This site posed a largely hydrophobic problem: how to cover an uneven surface of aromatic rings, aliphatic side chains and small residues, with charged groups at its edges. The target was a putative quinol monooxygenase from Lichenihabitans, possibly a single domain of it, and the binder was a 92-residue minibinder. All structures and binding outcomes here were computed, and none was measured in an assay.

Target sequence: MTTRPTVTLTRLIVGATAALLLAFPSLSGSALAQTANPNAPGYVVVVDYTAAPSDMPALTTLVLGVARASVLNEPGCRRFDVERPASAPDHLILFEVFDDEAAFAAHAATPHFKQFGAETAKIKATCVASPGSMLLSLQHP

Starting binder sequence: DIEGNLNFLRMFGIEEDFLRLLREIKERIKEEGGKISLKEFFEKITEEEFIELVREISPDDPKINKRSPEILKVFLQFIKEDIDALEEILNQ

Predicted structure:
Amino acid sequence: MTTRPTVTLTRLIVGATAALLLAFPSLSGSALAQTANPNAPGYVVVVDYTAAPSDMPALTTLVLGVARASVLNEPGCRRFDVERPASAPDHLILFEVFDDEAAFAAHAATPHFKQFGAETAKIKATCVASPGSMLLSLQHP
Amino acid sequence: DIEGNLNFLRMFGIEEDFLRLLREIKERIKEEGGKISLKEFFEKITEEEFIELVREISPDDPKINKRSPEILKVFLQFIKEDIDALEEILNQ
């Protein structure tokens, strides 16, 4: 029978008080975040935002604002590109690159991201996010 | 305002899965005879206990269960920030 140090819902509830739970201390060791390497793979999130056509100017302002705030204020945000597809002008495609998933988690916790979310909700903007890994990033010299 | 946190969940299409997780926790508290509120429960839970709980009650849900510890900590932070509003949503 395989056992591991776990906290079950039953023990949390039936214990009622903070009984000392014997869990193995995880070695405290969030691995130290590595310094960004511009050639290292990044954590990529592609986001497709849309809103009603009459709200697209407001959505664009909000997206450009959060993109600028993210690059300027988040050390782990490597890139935040925004495009409007020619064939779908009521969409904005965001190409976001972070150092790693932890950097993306930090992005989600920022005040500017949370404010962006509240503002896009007011105009009923919706999106689909697709996380991935950077396989290749080239720039013409 | 809860909307910023909900926006993050909507980006990944997991808002309903997140709310279902909270309903499951609430229901299990009642089934185990617990008298604490959902708010009191989350005030006492540690990050590591929450991660283990999520993996226990949603073992086959890759949208929530397979998230990294970093993302699950963000979920816990959302719960703690918005618990009163989340309980109101759960009662609808």
């Amino acid at each position: 029978m395989t056992t591991r140090p776990t906290v079950t819902l039953t023990r949390l509830i039936v214990g009622a008080t903070a009984a000392l739970l014997l869990a193995f201390p995880s070695l405290s060791g969030s691995a130290l975040a590595q310094t960004a390497n511009p050639n290292a793979p990044g954590y990529v999130v592609v986001v497709d935002y849309t809103a009603a056509p009459s709200d697209m100017p407001a959505l664009t302002t909000l997206v450009l604002g959060v993109a600028r705030a993210s690059v300027l204020n988040e050390p782990g945000c490597r890139r935040f590109d925004v495009e409007r597809p020619a064939s779908a002008p009521d969409h904005l495609i965001l190409f976001e690159v972070f150092d790693d998933e932890a950097a993306f988690a930090a992005h989600a916790a920022t005040p500017h991201f949370k404010q962006f979310g509240a503002e896009t909700a007011k105009i009923k903007a919706t999106c689909v996010a697709s996380p991935g890994s950077m396989l290749l990033s080239l720039q013409h010299p | 305002d809860i909307e910023g946190n909900l926006n993050f969940l909507r980006m990944f299409g997991i808002e309903e899965d997140f709310l279902r997780l909270l309903r499951e926790i609430k229901e299990r508290i009642k089934e185990e005879g617990g008298k604490i509120s959902l708010k009191e429960f989350f005030e006492k839970i540690t990050e590591e206990e929450f991660i283990e709980l999520v993996r226990e009650i949603s073992p086959d849900d890759p949208k929530i269960n397979k998230r990294s510890p970093e993302i699950l900590k963000v979920f816990l932070q959302f719960i703690k920030e918005d618990i009163d509003a989340l309980e109101e949503i759960l009662n609808q």

In the starting model, binder helix 1 lay against target F104, F113, G117 and neighbouring strand residues. Helix 6 ran along the target helix bearing E101 and A105, while helices 2 to 4 gathered around target L9, L12 and I13. Every substitution below was in the binder, and each mutant was made from, and compared with, the best design so far.

## Mutant 1: position 7

N7F gave a predicted gain. The asparagine in helix 1 had rested only on target G117, whereas phenylalanine also reached Y49, F113, F116, T120 and C127. Glycine leaves an opening on a helix surface, and the ring probably filled it while meeting the surrounding aromatics. N7F was carried forward.

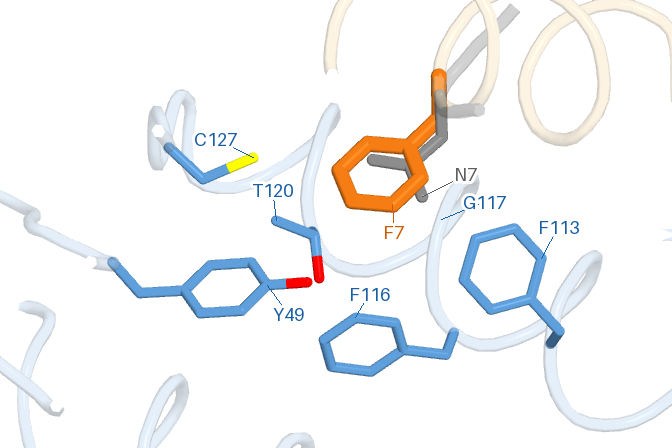
N7F beside target Y49, F113, F116, G117, T120 and C127, with the old side chain gray, the new one orange and target residues blue. Dashes in these pictures mark polar contacts in a single prediction; only those that persist from model to model count as bonds in the text.

## Mutant 2: positions 8 and 70

F8W with E70D ranked worse. Binder F8 had packed against target F104, A108 and F113, and E70 in helix 6 against A102, but the mutant could not be placed reliably. Tryptophan may have been too bulky, although the shorter aspartate could also have contributed.

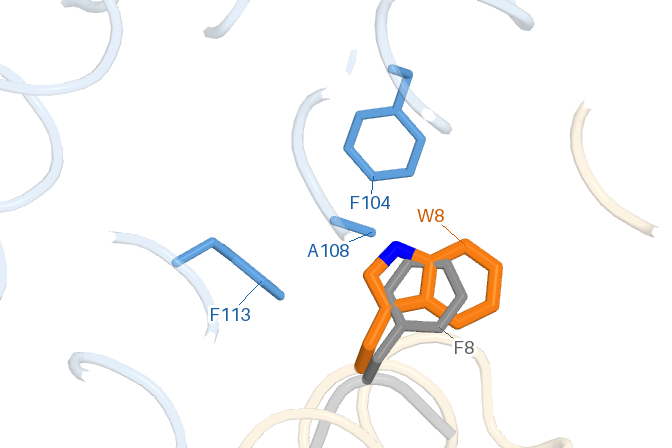
F8W with target F104, A108 and F113.

## Mutant 3: positions 4 and 41

G4R and F41R together scored far below the best design so far, and no dependable pose emerged. Binder G4 had grazed target K114, G117 and A118, while F41 in helix 3 covered L9 and L12. Arginine at position 4 plausibly crowded a close approach between helices and brought positive charge near K114, but its effect was not isolated.

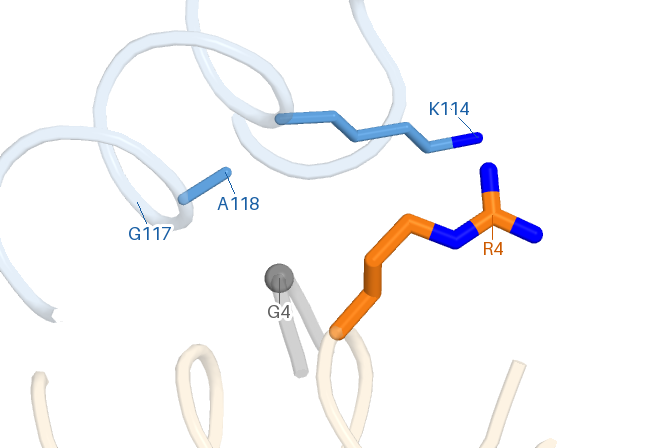
G4R near target K114, G117 and A118.

## Mutant 4: positions 7 and 11

Combining F7V with M11L brought a large predicted loss. Binder F7 had filled the patch around target G117, and M11, a turn along the helix, had touched V47, F113, C127 and A129. The mutant's binding mode was uncertain. Both replacements were hydrophobic but shorter and branched, suggesting that reach and shape mattered.

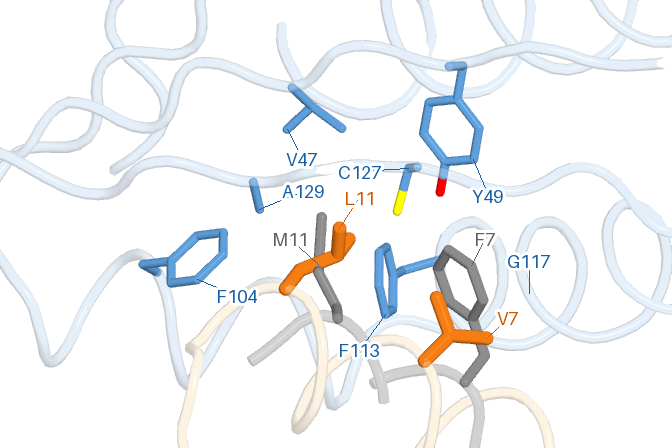
M11L and F7V among target V47, Y49, F104, F113, G117, C127 and A129.

## Mutant 5: positions 32 and 49

E32Y plus E49D left the ranking about unchanged. In helix 2, E32 had leaned on target I13, but tyrosine found no lasting partner. In helix 4, E49 had packed on target L12, and aspartate formed a salt bridge with R11 instead. The exchange offered no net advantage, and neither substitution was kept.

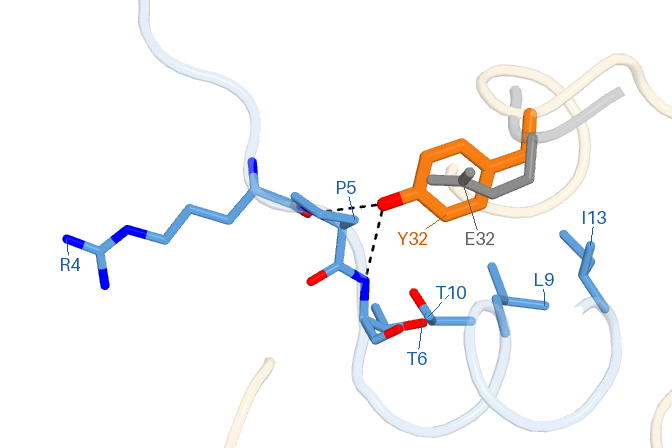
E32Y with target R4, P5, T6, L9, T10 and I13.

## Mutant 6: position 71

I71L underperformed in silico. The isoleucine in helix 6 had sat against target E101 and A105, and with leucine there was no convincing pose. Because the two are isomers, the likely cause was the position of the branch, which could alter packing against the target or within the binder.

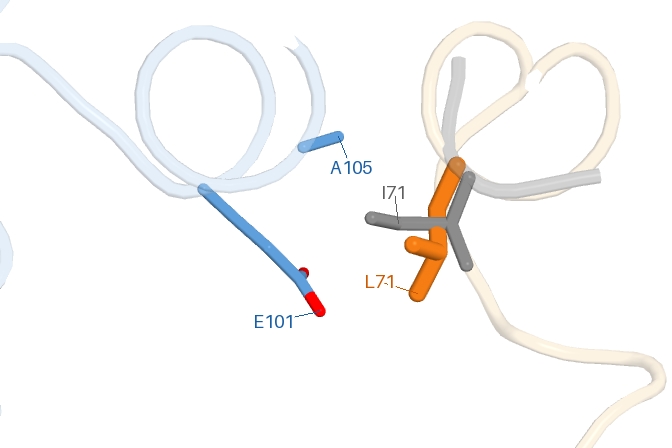
I71L beside target E101 and A105.

## Mutant 7: positions 48 and 52

With E48Q and E52I, the design scored about level with the best so far. Both lay in helix 4. Glutamine reached target P25, where glutamate had made no steady contact, and isoleucine firmed up a glancing touch on T8. However, binder R28 lost its hydrogen bond to the backbone of target R4. The pair was not retained.

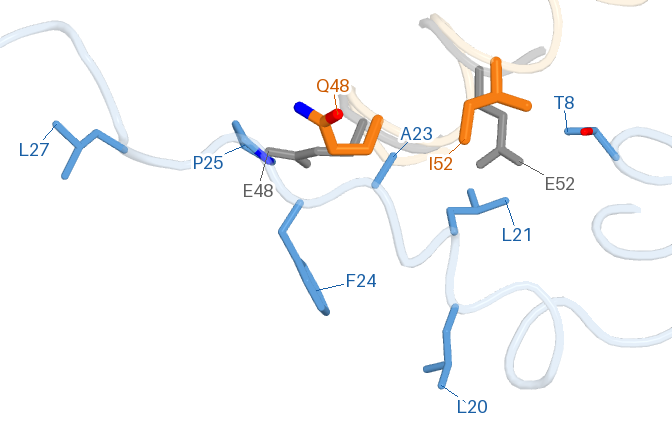
E52I and E48Q with target T8, L20, L21, A23, F24, P25 and L27.

## Mutant 8: positions 56 and 78

The mutant carrying E56R and F78W ranked worse. E56 in helix 4 had hydrogen-bonded to target T6 and T8, whereas arginine only brushed L12. Tryptophan in helix 6 skimmed target A108 and K114, adding little to phenylalanine's faint contact with K114. The pose shifted, and binder I29 and E32 left target I13. Losing the hydrogen-bond acceptor may have loosened this side, though either substitution could have caused the shift.

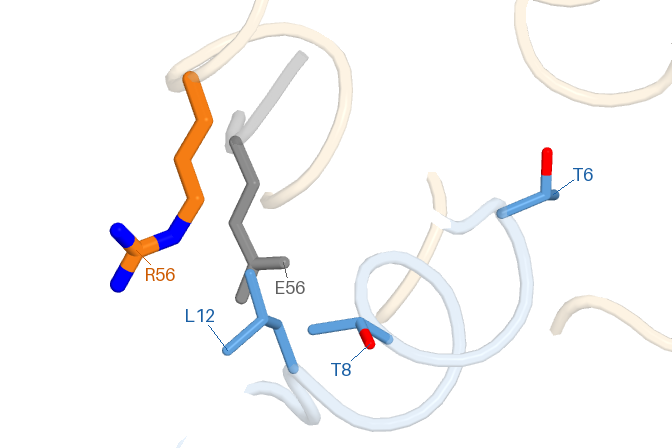
E56R near target T6, T8 and L12.

## Mutant 9: positions 4 and 11

G4A together with M11Q underperformed by a wide margin in silico, leaving no trustworthy pose. Glutamine has roughly methionine's length, but would put a polar amide against target V47, F113 and C127. Alanine added a methyl where the binder passed close to target G117. Either could have been costly.

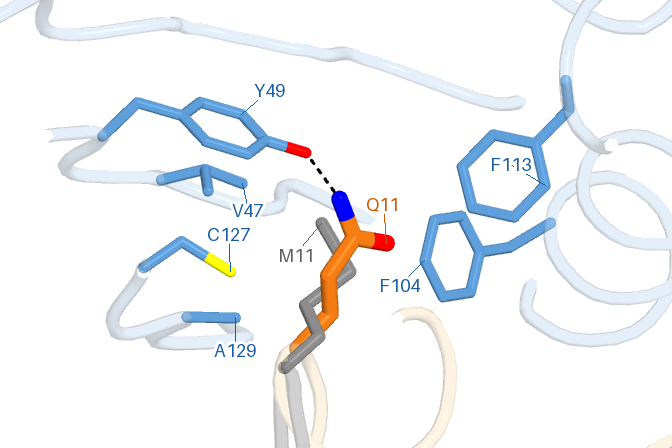
M11Q among target V47, Y49, F104, F113, C127 and A129.

## Mutant 10: positions 12 and 70

F12I and E70A produced a large predicted gain. At the helix 1 position, phenylalanine had touched target F104, A129 and P131, while isoleucine kept only F104. Binder M11 gained contact with F104 and lost A129. Alanine at 70 still packed on target A102, without a carboxylate near E101. Easier packing or reduced charge repulsion could explain the result, but the two were not separated. Both substitutions were carried forward.

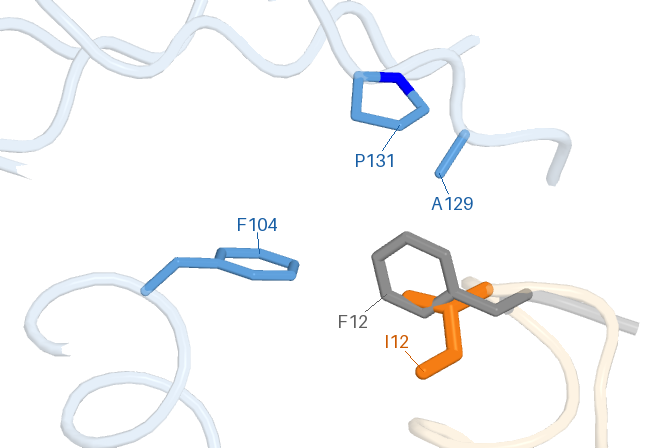
F12I with target F104, A129 and P131.

## Mutant 11: positions 5 and 59

N5L paired with P59A ranked far worse, and the complex could not be modelled with confidence. N5 in helix 1 had only grazed target K114, and P59, in a loop, had grazed R4. Such faint contacts did not explain the loss, which may have arisen from a change in the binder's own conformation.

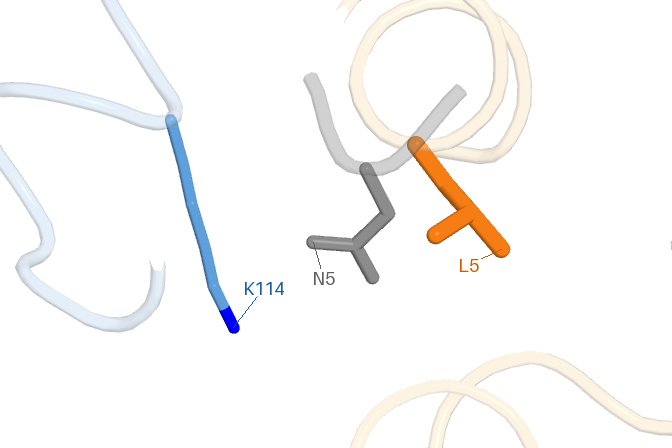
N5L near target K114, with the mutant laid onto the earlier design's pose.

## Mutant 12: positions 49 and 71

E49K with I71M outperformed the best design so far in silico. Lysine kept glutamate's packing on target L12 but gave up the salt bridge it then had with R11. Methionine retained target E101 and A105 and also reached F104, and binder E32 gained a hydrogen bond to the backbone of target L9. An unbranched chain may have fitted position 71 better than isoleucine or leucine, though lysine's share was unknown. Both substitutions were adopted.

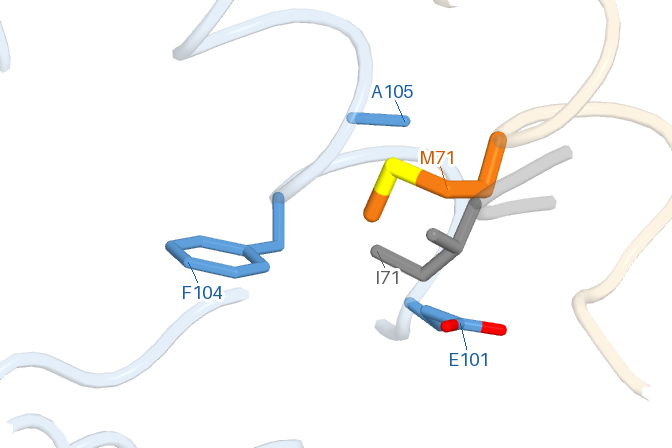
I71M against target E101, F104 and A105.

## Mutant 13: position 11

M11F caused a large predicted loss. The ring kept methionine's contacts with target F104, F113 and C127 and added V47 and A129. However, binder F7 lost target Y49 and T120, and E3 lost A118. The rigid ring apparently made room for itself by unseating its neighbours, so a gain in local contacts came at the expense of the helix's overall fit.

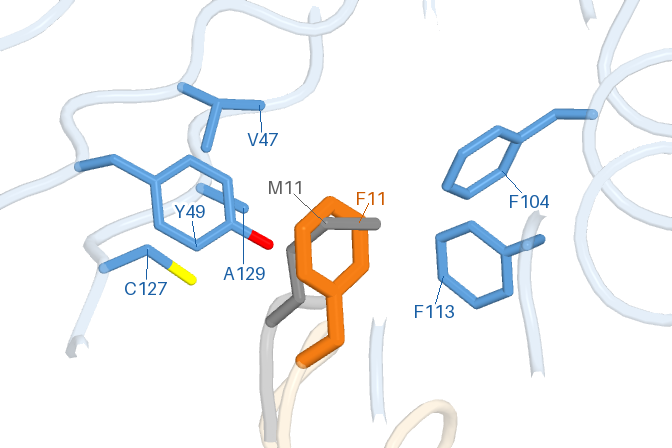
M11F among target V47, Y49, F104, F113, C127 and A129.

## Mutant 14: position 3

E3D made no appreciable difference to the ranking. Both acids packed on target A118 from the start of helix 1, so the extra methylene seemed unimportant. Glutamate stayed.

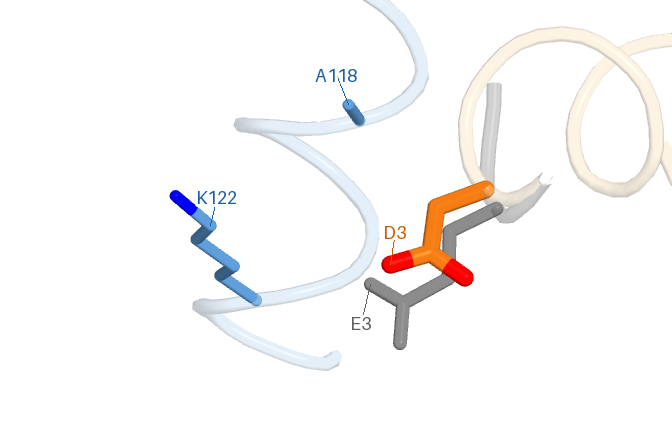
E3D near target A118 and K122.

## Mutant 15: positions 7 and 53

The F7E and L53V mutant scored far below the best design so far. Glutamate kept only target G117, abandoning Y49, F113, T120 and C127. In helix 4, valine held target L9 but no longer reached L12. Replacing a well-packed ring with a charge was probably the main cost, although valine's effect was not tested separately.

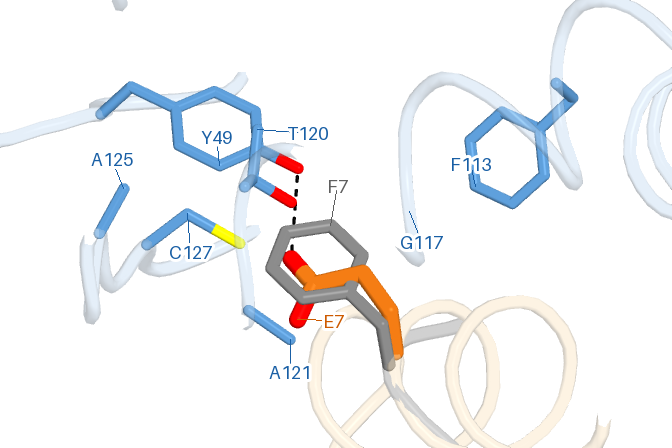
F7E with target Y49, F113, G117, T120, A121, A125 and C127.

## Mutant 16: positions 29 and 41

I29W plus F41K ranked about the same. I29 in helix 2 had touched target L9, and F41 had touched L9 and I13. Neither replacement held a steady contact, and binder R28 and E32 also let go of L9. This side evidently contributed little to the ranking, and tolerance of lysine at 41 pointed toward G4R as the likelier problem in mutant 3. Neither substitution was kept.

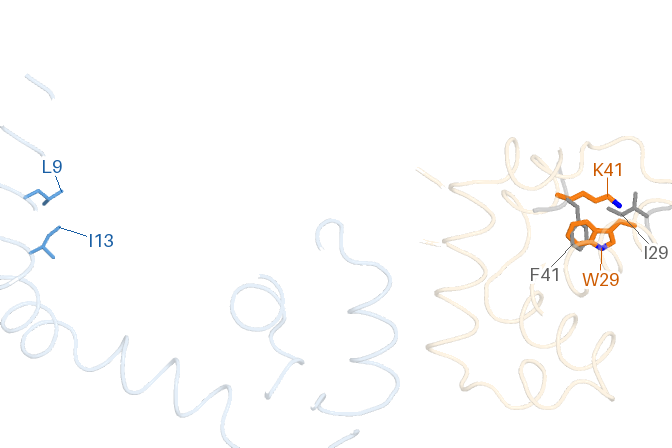
F41K and I29W near target L9 and I13.

## Mutant 17: position 77

Q77M yielded neither a clear predicted gain nor a loss. Glutamine in helix 6 had brushed target A109 and K114, and methionine settled on A109. That small hydrophobic contact apparently added too little to matter, and glutamine remained.

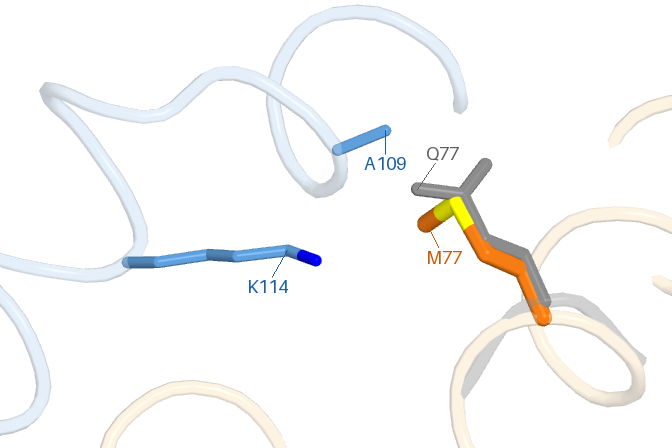
Q77M beside target A109 and K114.

## Mutant 18: positions 5 and 7

N5D combined with F7M ranked far worse. Aspartate turned a faint contact with target K114 into a salt bridge, but methionine touched only G117, losing Y49, F113, T120 and C127. As with valine and glutamate at position 7, removal of the ring was the likeliest cause, though each came with a second substitution.

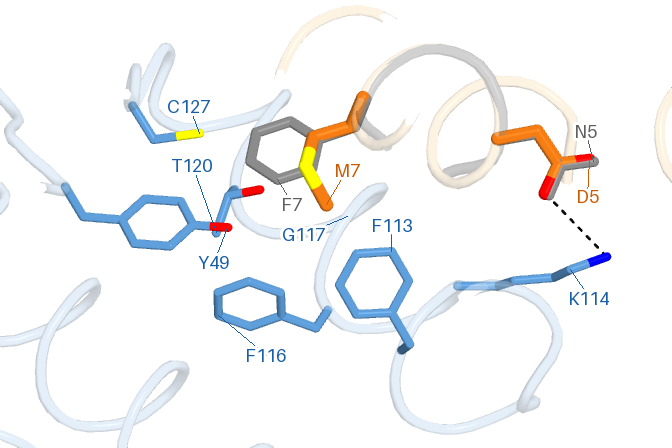
F7M and N5D with target Y49, F113, K114, F116, G117, T120 and C127.

## What the target wanted

The overall best was mutant 12, carrying N7F, F12I, E49K, E70A and I71M. It ranked far better than the starting design, and its interface was predicted with confidence.

Final binder sequence: DIEGNLFFLRMIGIEEDFLRLLREIKERIKEEGGKISLKEFFEKITEEKFIELVREISPDDPKINKRSPAMLKVFLQFIKEDIDALEEILNQ

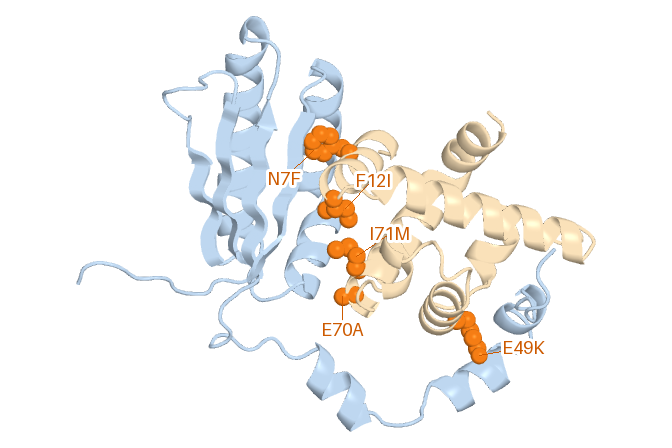
The final complex, with the target pale blue, the binder pale orange and side chains that differ from the start shown as orange spheres.

The predictions favored an interface carried by binder helix 1. Position 7 suited an aromatic ring, lying over target G117 and reaching Y49, F113, T120 and C127. Position 11 suited flexible, nonpolar methionine against target F104, F113 and C127. Phenylalanine at 8 and glycine at 4 appeared worth preserving, although they were changed only in pairs.

In support, the models favored isoleucine at 12, against target F104, together with alanine at 70, against A102. They also favored methionine at 71, spanning target E101, F104 and A105, together with lysine at 49. Binder R67 and E81 formed modelled salt bridges with target E101 and K114, but were never varied. Contacts around target L9 and I13 seemed more dispensable.

The predictions argued against removing the ring at 7, putting phenylalanine at 11 or leucine at 71, and, less certainly, adding bulk at 4 or 8. An extra salt bridge or peripheral contact was not enough to raise the ranking, and the best models kept F7 and M11 seated side by side.